Side-chain changes in a minibinder against a PaaI family thioesterase

The target is a PaaI family thioesterase from Achromobacter.

Target sequence: MYRNQQTGWAAQHKAALDRLAAGGGKPDIARPDQIAGMTGLQILHAMMAGELPYPPMNGTMNMTLAEADAGWAVFIGLPELRHCNPFGTIHGGWFSALLDSALGCAIQSALAQGRTYTTVELSVNIVRAASPSTGPLRAAATLVHNGKQIATAQARVEDENGKLYAHASTTCMVFDRRD

Starting binder sequence: SLIKMEDGELTFNYDKNGFLTEIEVNVTWALKPGLTEAQKEAVRQDIKQDIKEDVAVLMEVAKRHPTGGPVTVTVKATLKFADGTTETYTETAN

Backbone model:
Amino acid sequence: MYRNQQTGWAAQHKAALDRLAAGGGKPDIARPDQIAGMTGLQILHAMMAGELPYPPMNGTMNMTLAEADAGWAVFIGLPELRHCNPFGTIHGGWFSALLDSALGCAIQSALAQGRTYTTVELSVNIVRAASPSTGPLRAAATLVHNGKQIATAQARVEDENGKLYAHASTTCMVFDRRD
Amino acid sequence: SLIKMEDGELTFNYDKNGFLTEIEVNVTWALKPGLTEAQKEAVRQDIKQDIKEDVAVLMEVAKRHPTGGPVTVTVKATLKFADGTTETYTETAN
């Protein structure tokens, strides 16, 4: 992975999708029995390996979870013409989906077994326009607060040259999974 | 874990102009049966500290939102013991 990793995030995006396919992963909703007994980070790692379903929205937005560790997650997206507004720039909604996915995964990665979350507040600032010619974009999210009732995270979207395109924060309710 | 969330809600309230005015957290935690008094006390202290931290964090969240004046943040946690008794802890800031 070292040559492709050095020269492009497009290769990282493809490698992540190839790992999903190799593991037999499909876009679907995980059943409760598939995630029983797993921590949030274990769920994310199993999803990245294709051992659990991955969000169907990923295909719609051409984005995928690329990296995850405790309190941290990265989503990579390759925006296309179908993600543009009518004036040729990438829709603010596409950035929001990329950021929300990374933010949620950063929170999920820190959750104990039997805990889950739901997004209550998402604030997004888009600071640089992008187009399909911009190439791959990464949303890197970090956990800020991991309480018993609430969690917060922040994230930034950058290109391979380190240019900032957007940043966001989220507030989520954390609760016990229902069986 | 010694406790399980029985009920919970996190709410952002806005005025008619779309400015944030209030953030509210309201949760009920059920303690598992068979806990020692030391375990119950540890749960109380843990929850008291947790809601103080929650309030501080939510005040920082409020600063990132457009506001027309002060924003009130309230975090309320109710502990429900196995014998049916309850204890409620509240932290507020503005």
């Amino acid at each position: 992975m070292y040559r492709n990793q050095q020269t492009g995030w497009a290769a990282q995006h493809k490698a992540a999708l190839d790992r999903l396919a190799a593991g037999g992963g499909k876009p679907d909703i995980a059943r409760p029995d598939q995630i029983a007994g797993m921590t949030g980070l274990q769920i994310l790692h199993a999803m990245m390996a294709g051992e659990l379903p991955y969000p169907p929205m990923n295909g719609t937005m051409n984005m995928t979870l690329a990296e995850a560790d405790a309190g941290w997650a990265v989503f990579i997206g390759l925006p296309e013409l179908r993600h543009c507004n009518p004036f040729g720039t990438i829709h603010g909604g596409w950035f929001s989906a990329l950021l929300d996915s990374a933010l949620g995964c950063a929170i999920q990665s820190a959750l104990a077994q039997g805990r889950t979350y739901t997004t209550v507040e998402l604030s997004v600032n888009i600071v640089r326009a992008a187009s399909p010619s911009t190439g791959p974009l990464r949303a890197a999210a970090t956990l800020v607060h991991n309480g018993k009732q609430i969690a917060t995270a922040q994230a930034r979207v950058e290109d391979e040259n380190g240019k900032l395109y957007a940043h966001a924060s989220t507030t989520c309710m954390v609760f016990d999974r229902r069986d | 874990s010694l406790i399980k969330m029985e009920d919970g809600e996190l709410t952002f309230n806005y005025d008619k102009n779309g400015f944030l005015t209030e953030i509210e957290v309201n949760v009920t935690w059920a303690l598992k049966p068979g806990l020692t008094e030391a375990q119950k006390e540890a749960v109380r202290q843990d929850i008291k500290q947790d809601i103080k931290e929650d309030v501080a964090v939510l005040m920082e969240v409020a600063k990132r939102h457009p506001t027309g004046g002060p924003v009130t943040v309230t975090v309320k946690a109710t502990l429900k013991f196995a014998d049916g008794t309850t204890e409620t802890y509240t932290e507020t800031a503005n």

All structures and effects on binding described here come from computation rather than experiment.

1. The starting binder serves as the first parent sequence, and the change is E9K. Binder E9, in the first strand, only grazes target M173. The variant comes out ahead in the prediction and becomes the parent sequence. K9 has the same marginal contact with M173, so the contacts do not explain the gain, although reversing a charge could have an effect at longer range.

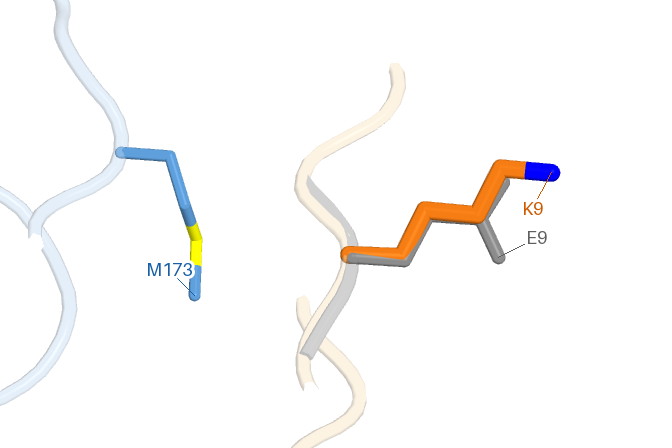
E9K beside target M173, with the old side chain in gray, the new one in orange and the target in blue. In every panel, a dashed line is a polar contact in that particular model; some don't hold up in repeat predictions, and the text doesn't count them.

2. W29Q replaces a tryptophan in the binder's second strand that rests against target K148 and Q149. The change is predicted to weaken binding, and W29 stays. Q29 loses K148 and only brushes Q149. A broad indole ring can cover the methylene groups of long polar side chains, and the smaller, flexible glutamine probably cannot supply that surface.

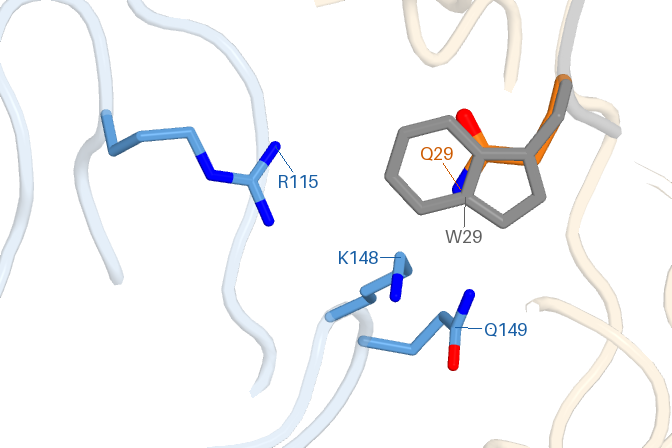
W29Q with target R115, K148 and Q149.

3. F19L+V57Q alters two binder sites: F19, a loop residue with no lasting target contact, and V57, a helix residue lying against target H145. Together they are predicted to strengthen binding, and both enter the parent sequence. L19 likewise makes no lasting contact, whereas Q57 keeps H145 and reaches target T152, adding a hydrogen bond there. Binder L10 and V25 also come to rest on target I150. The wider contact may help, but neither change is tested alone, so the credit cannot be divided.

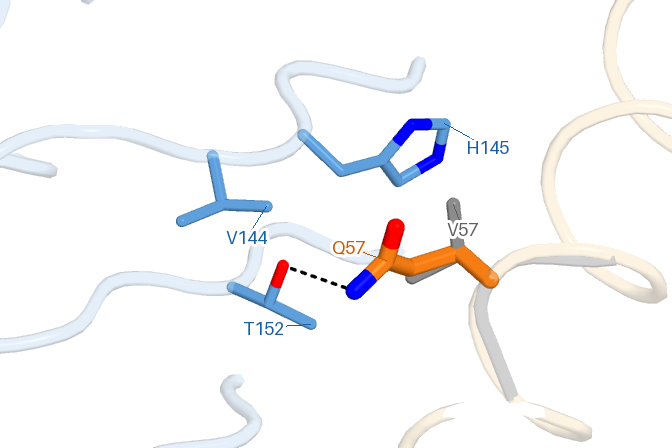
V57Q with target V144, H145 and T152.

4. F12N exchanges a phenylalanine in the binder's first strand, seated on target V120, E121 and T171, for a small amide. This variant falls far behind in the prediction and is dropped. N12 holds no steady contact with the target, and binder M5 and L10 lose their respective contacts with target M173 and I150. New contacts along the binder helix do not make up the difference. The phenyl ring seems to anchor this strand on the target's sheet.

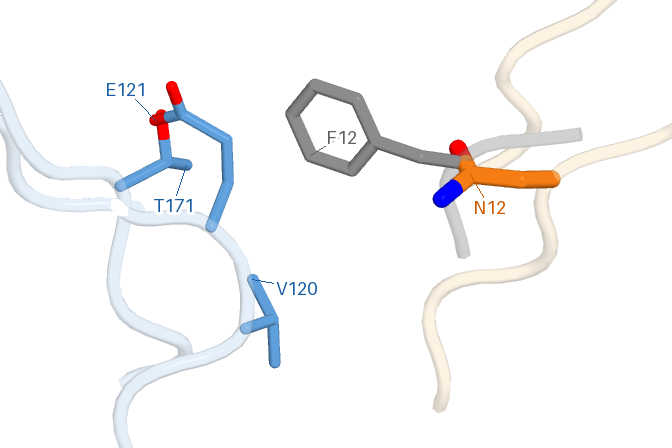
F12N with target V120, E121 and T171.

5. W29E puts an acid in place of the binder tryptophan that covers target K148 and Q149. Predicted binding is much weaker, and the parent sequence stands. E29 forms a hydrogen bond to Q149. Nearby, binder D50 gains a salt bridge to K148 but loses its hydrogen bonds to the K148 backbone and to Q149. Even beside a lysine, a negative charge appears to be a poor substitute for the packing of a large ring.

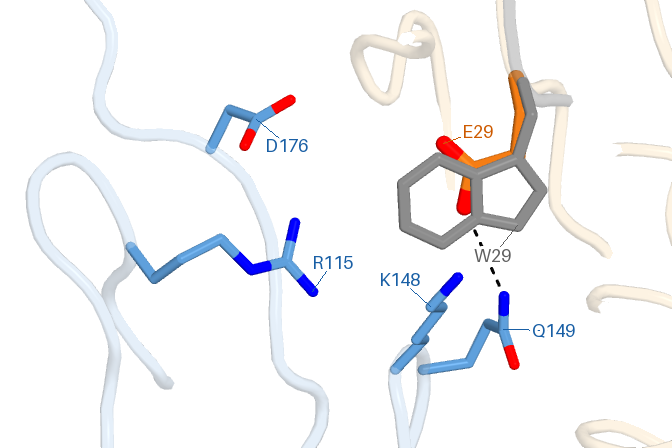
W29E with target R115, K148, Q149 and D176.

6. H65F changes a binder loop histidine that both leans on target E121 and forms a hydrogen bond with it. The prediction is essentially unchanged, and H65 is retained. F65 still lies against E121, although its side chain cannot make the hydrogen bond. This suggests that a flat ring supplies much of what the position contributes.

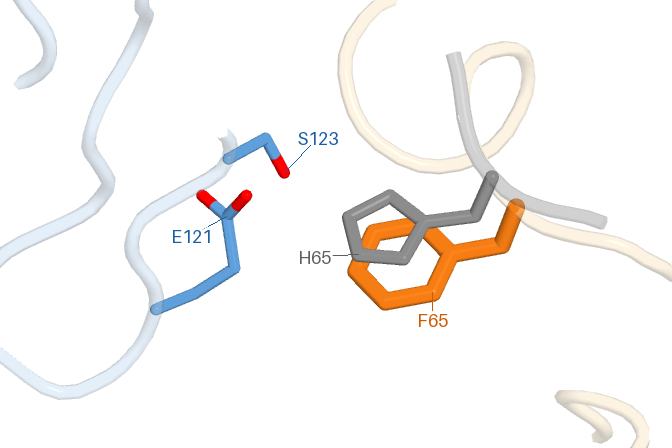
H65F with target E121 and S123.

7. R64K shortens a basic residue of the binder helix that donates a hydrogen bond to target S169. The variant comes out about level in the prediction and is not adopted. K64 scarcely reaches S169, while binder W29 and D54 gain hydrogen bonds to target Q149. Either the bond to S169 is worth little or the new bonds offset its loss.

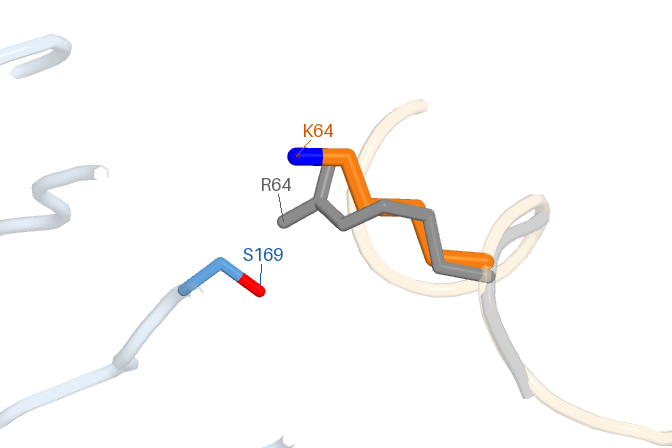
R64K beside target S169.

8. D54Y replaces an aspartate of the binder helix that forms a hydrogen bond to target H145 and sits against target I150. The change is predicted to weaken binding greatly, so D54 remains. The variant cannot be placed on the target with confidence, which leaves its contacts unknown. One plausible reading is that the bulky tyrosine does not fit where the helix approaches the target, though loss of the carboxylate may also matter.

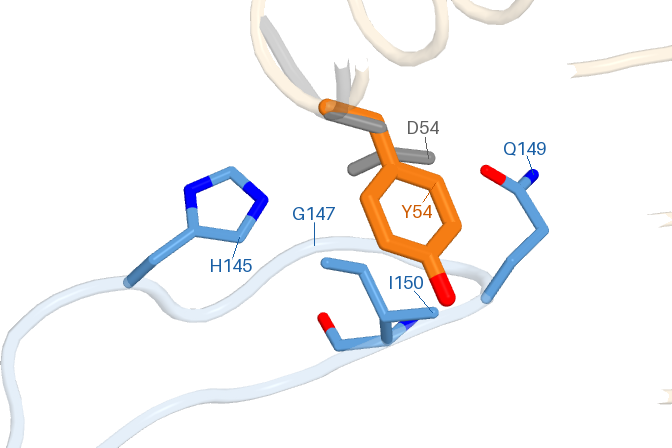
D54Y, laid onto the pose of the parent sequence, with target H145, G147, Q149 and I150.

9. L58T+H65Y changes binder L58, a helix residue resting on target I150, along with binder H65, the partner of target E121. The pair comes out far behind in the prediction, and neither change is kept. Y65 preserves both the packing and the hydrogen bond at E121, but T58 hardly meets I150, and binder Q57 lets go of target T152. Since phenylalanine is tolerated at position 65, the loss of leucine's hydrophobic contact is the likelier cause, although no variant isolates it.

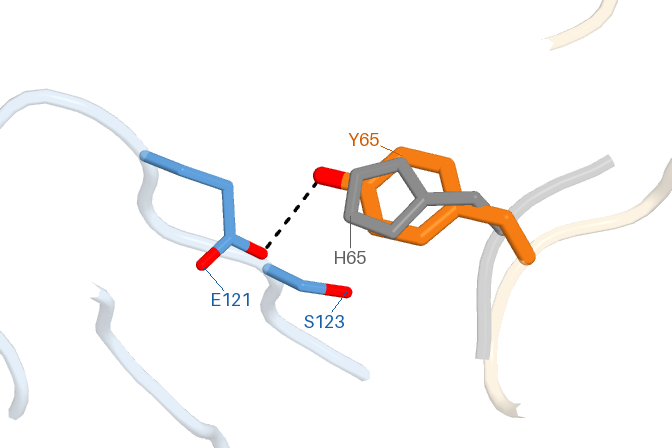
H65Y with target E121 and S123.

10. W29A trims the binder tryptophan lying on target K148 and Q149 to a methyl group. A large loss of binding is predicted, and the variant is set aside. A29 has no persistent target contact. In the binder's first strand, M5 also loses target M173 and F175, and L10 loses target I150. Taken with the glutamine and glutamate variants, this suggests that the tryptophan's bulk matters and may help to seat the neighboring parts of the binder.

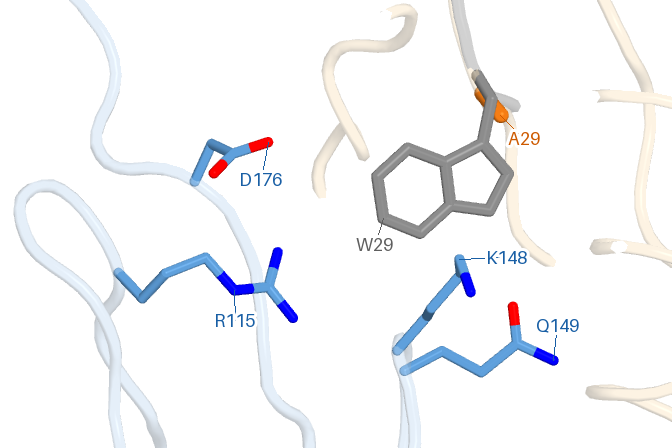
W29A with target R115, K148, Q149 and D176.

11. D54E adds a methylene group to the binder aspartate that engages target H145 and I150. Predicted binding stays about the same, and the parent sequence keeps D54. E54 remains against I150 but trades the bond to H145 for hydrogen bonds to the side chain and backbone of target Q149. Unlike tyrosine, a flexible acid apparently fits here and can find alternative partners.

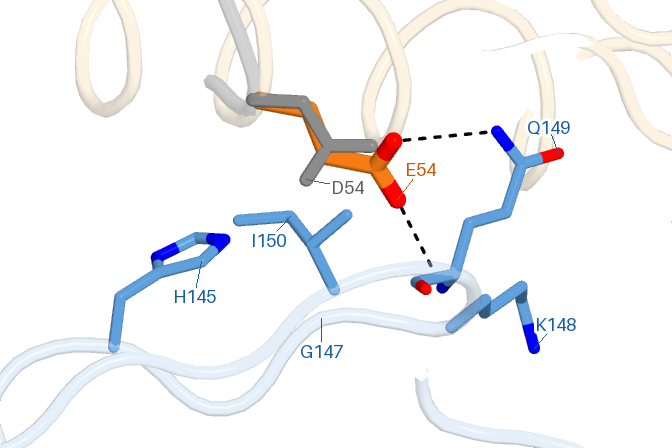
D54E with target H145, G147, K148, Q149 and I150.

12. Q57M+R64K replaces binder Q57, which touches target H145 and T152 and forms a hydrogen bond to the latter, and binder R64, which bonds to target S169. In the prediction this variant trails far behind the parent sequence and is discarded. M57 lies against target V144, H145 and T152 without a hydrogen bond, and K64 again only skims S169. Because R64K alone is neutral, suspicion falls on the methionine or on the combination. A long nonpolar side chain may suit this partly polar patch poorly, but the contacts do not explain so large a loss.

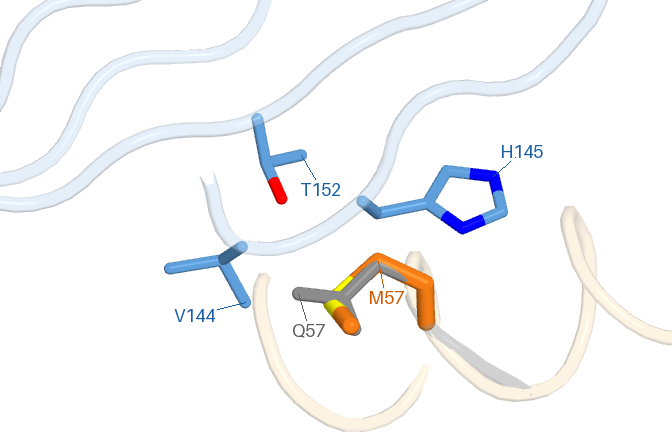
Q57M with target V144, H145 and T152.

13. L10I+Q57T introduces two beta-branched residues into the binder. L10, in the first strand, sits on target V120, I150 and M173, while Q57 spans target H145 and T152. The changes are predicted to weaken binding and are not carried forward. I10 keeps V120 and M173 but loses I150, and binder F12 loses target T171. T57 still touches both partners, with its hydrogen bond shifted to H145. The altered branching at position 10 may spoil a close hydrophobic fit, but either change could be responsible.

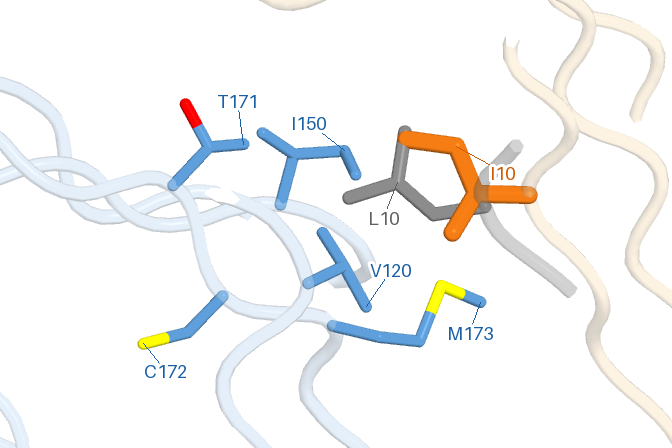
L10I with target V120, I150, T171, C172 and M173.

14. H65N substitutes a small amide for the binder histidine that rests on and bonds to target E121. The variant comes out behind in the prediction, so H65 stays. N65 makes no stable target contact. Binder M5 and L10 also lose some hydrophobic contacts, while new ones appear around target H145, G147 and K148. Asparagine can form hydrogen bonds yet fares worse than phenylalanine, which again points to the ring as the useful feature.

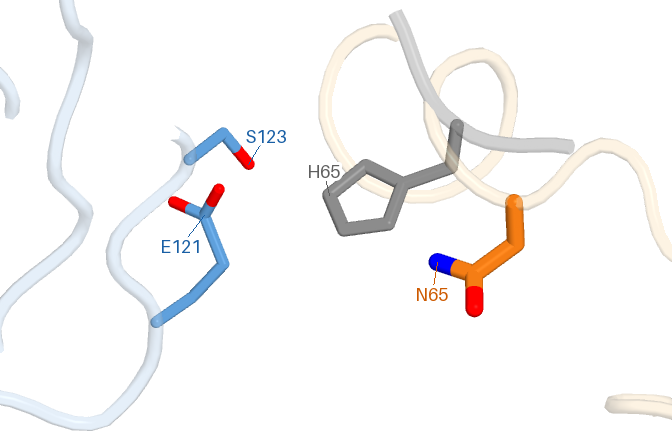
H65N with target E121 and S123.

15. H65R places a positive charge at the same binder position, where histidine lies against target E121. Binding is predicted to weaken, and the parent sequence is unchanged. R65 forms a salt bridge with E121 but no longer packs against it, and binder Q57 loses its hold on target T152. An ion pair at the end of a flexible side chain seems not to repay the loss of ring packing.

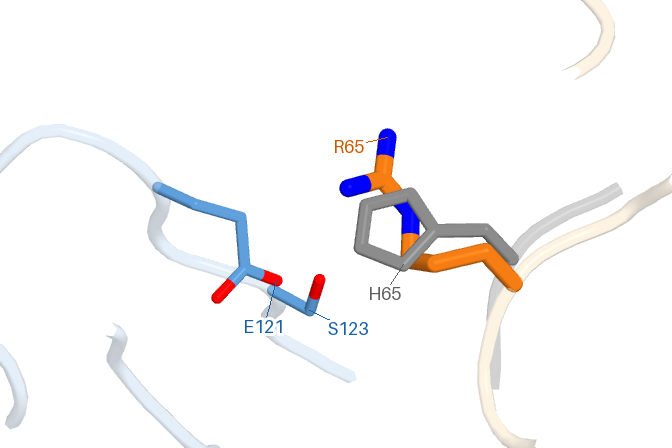
H65R with target E121 and S123.

16. D50S shortens and neutralizes a residue of the binder helix. D50 lies against target K148 and forms hydrogen bonds to its backbone and to target Q149. The variant comes out ahead in the prediction and becomes the parent sequence. S50 gives up the backbone bond but keeps the other interactions. Binder L10 gains contact with target T171 and C172, while binder W29 no longer rests on Q149. A small hydroxyl side chain may cost less to remove from water than a carboxylate, and may let the binder settle more closely on the sheet.

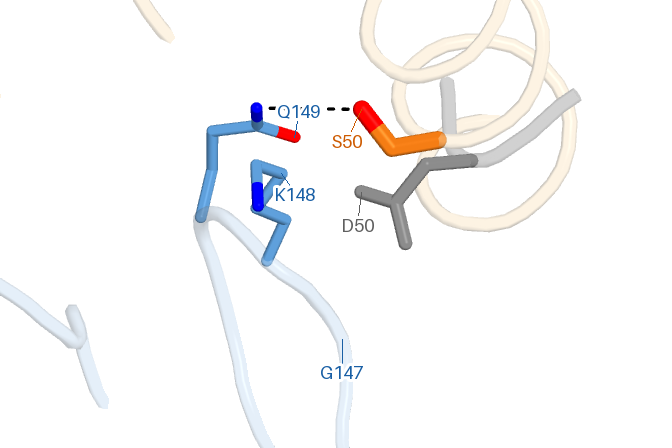
D50S with target G147, K148 and Q149.

17. Q57A cuts back the binder glutamine that touches target H145 and T152 and bonds to T152. The prediction shows no appreciable difference, and Q57 is kept. A57 contacts only H145. The hydrogen bond to T152 therefore looks dispensable, at least with S50 present, which cautions against using it to explain the earlier gain from F19L+V57Q.

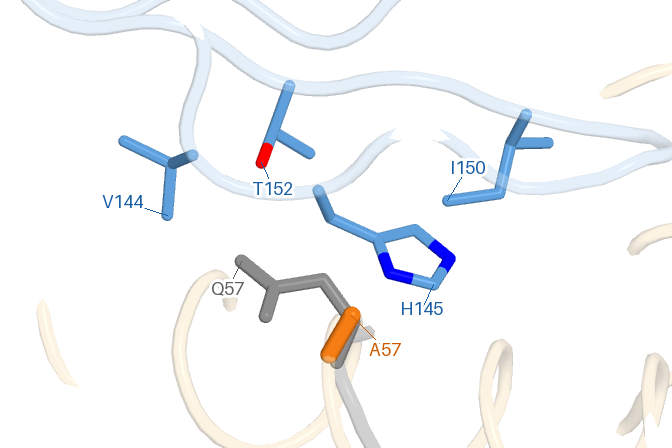
Q57A with target V144, H145, I150 and T152.

The best design overall is variant 16, which carries E9K+F19L+D50S+V57Q. It comes out far ahead of the starting binder in the prediction, and its interface is modelled with confidence.

Final binder sequence: SLIKMEDGKLTFNYDKNGLLTEIEVNVTWALKPGLTEAQKEAVRQDIKQSIKEDVAQLMEVAKRHPTGGPVTVTVKATLKFADGTTETYTETAN

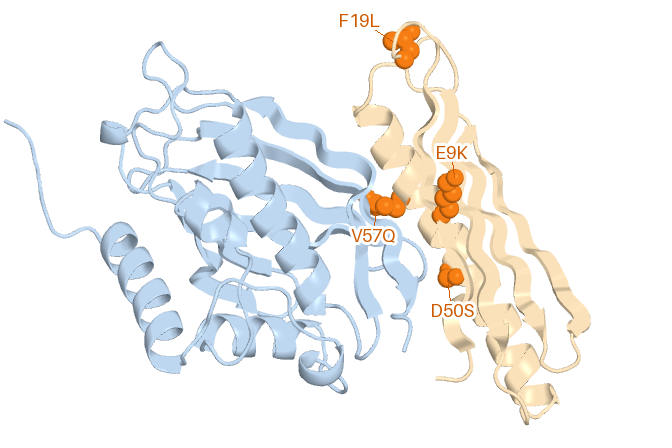
The whole final complex, with the target in pale blue, the binder in pale orange and the side chains that differ from the start as orange spheres.

The predictions favor a binder that covers the target's sheet with hydrophobic side chains and meets the loop at K148 and Q149 with both packing and hydrogen bonds. The clearest requirements are large aromatic residues at binder positions 12 and 29, with F12 on target V120, E121 and T171, and W29 on target K148. Binder L10 and L58, both touching target I150, are best left as leucines, though that evidence comes from paired changes. In the model, binder M5 also covers target M173 to F175, the first strand makes backbone hydrogen bonds to target D176 and R178, and binder D46 forms a salt bridge with K148, but no variant tests these directly.

Along the binder helix, the predictions favor serine over aspartate at position 50 and accept either acid at 54. Position 57 takes glutamine or alanine, and 64 takes arginine or lysine. In the following loop, position 65 does best with a ring, histidine or phenylalanine, against target E121. Lysine is preferred to glutamate at binder position 9, for reasons the contacts do not reveal. The changes to avoid are small or polar replacements for F12 and W29, tyrosine at 54, asparagine or arginine at 65, and probably methionine at 57. On this surface, a new hydrogen bond or salt bridge is not predicted to make up for lost aromatic packing.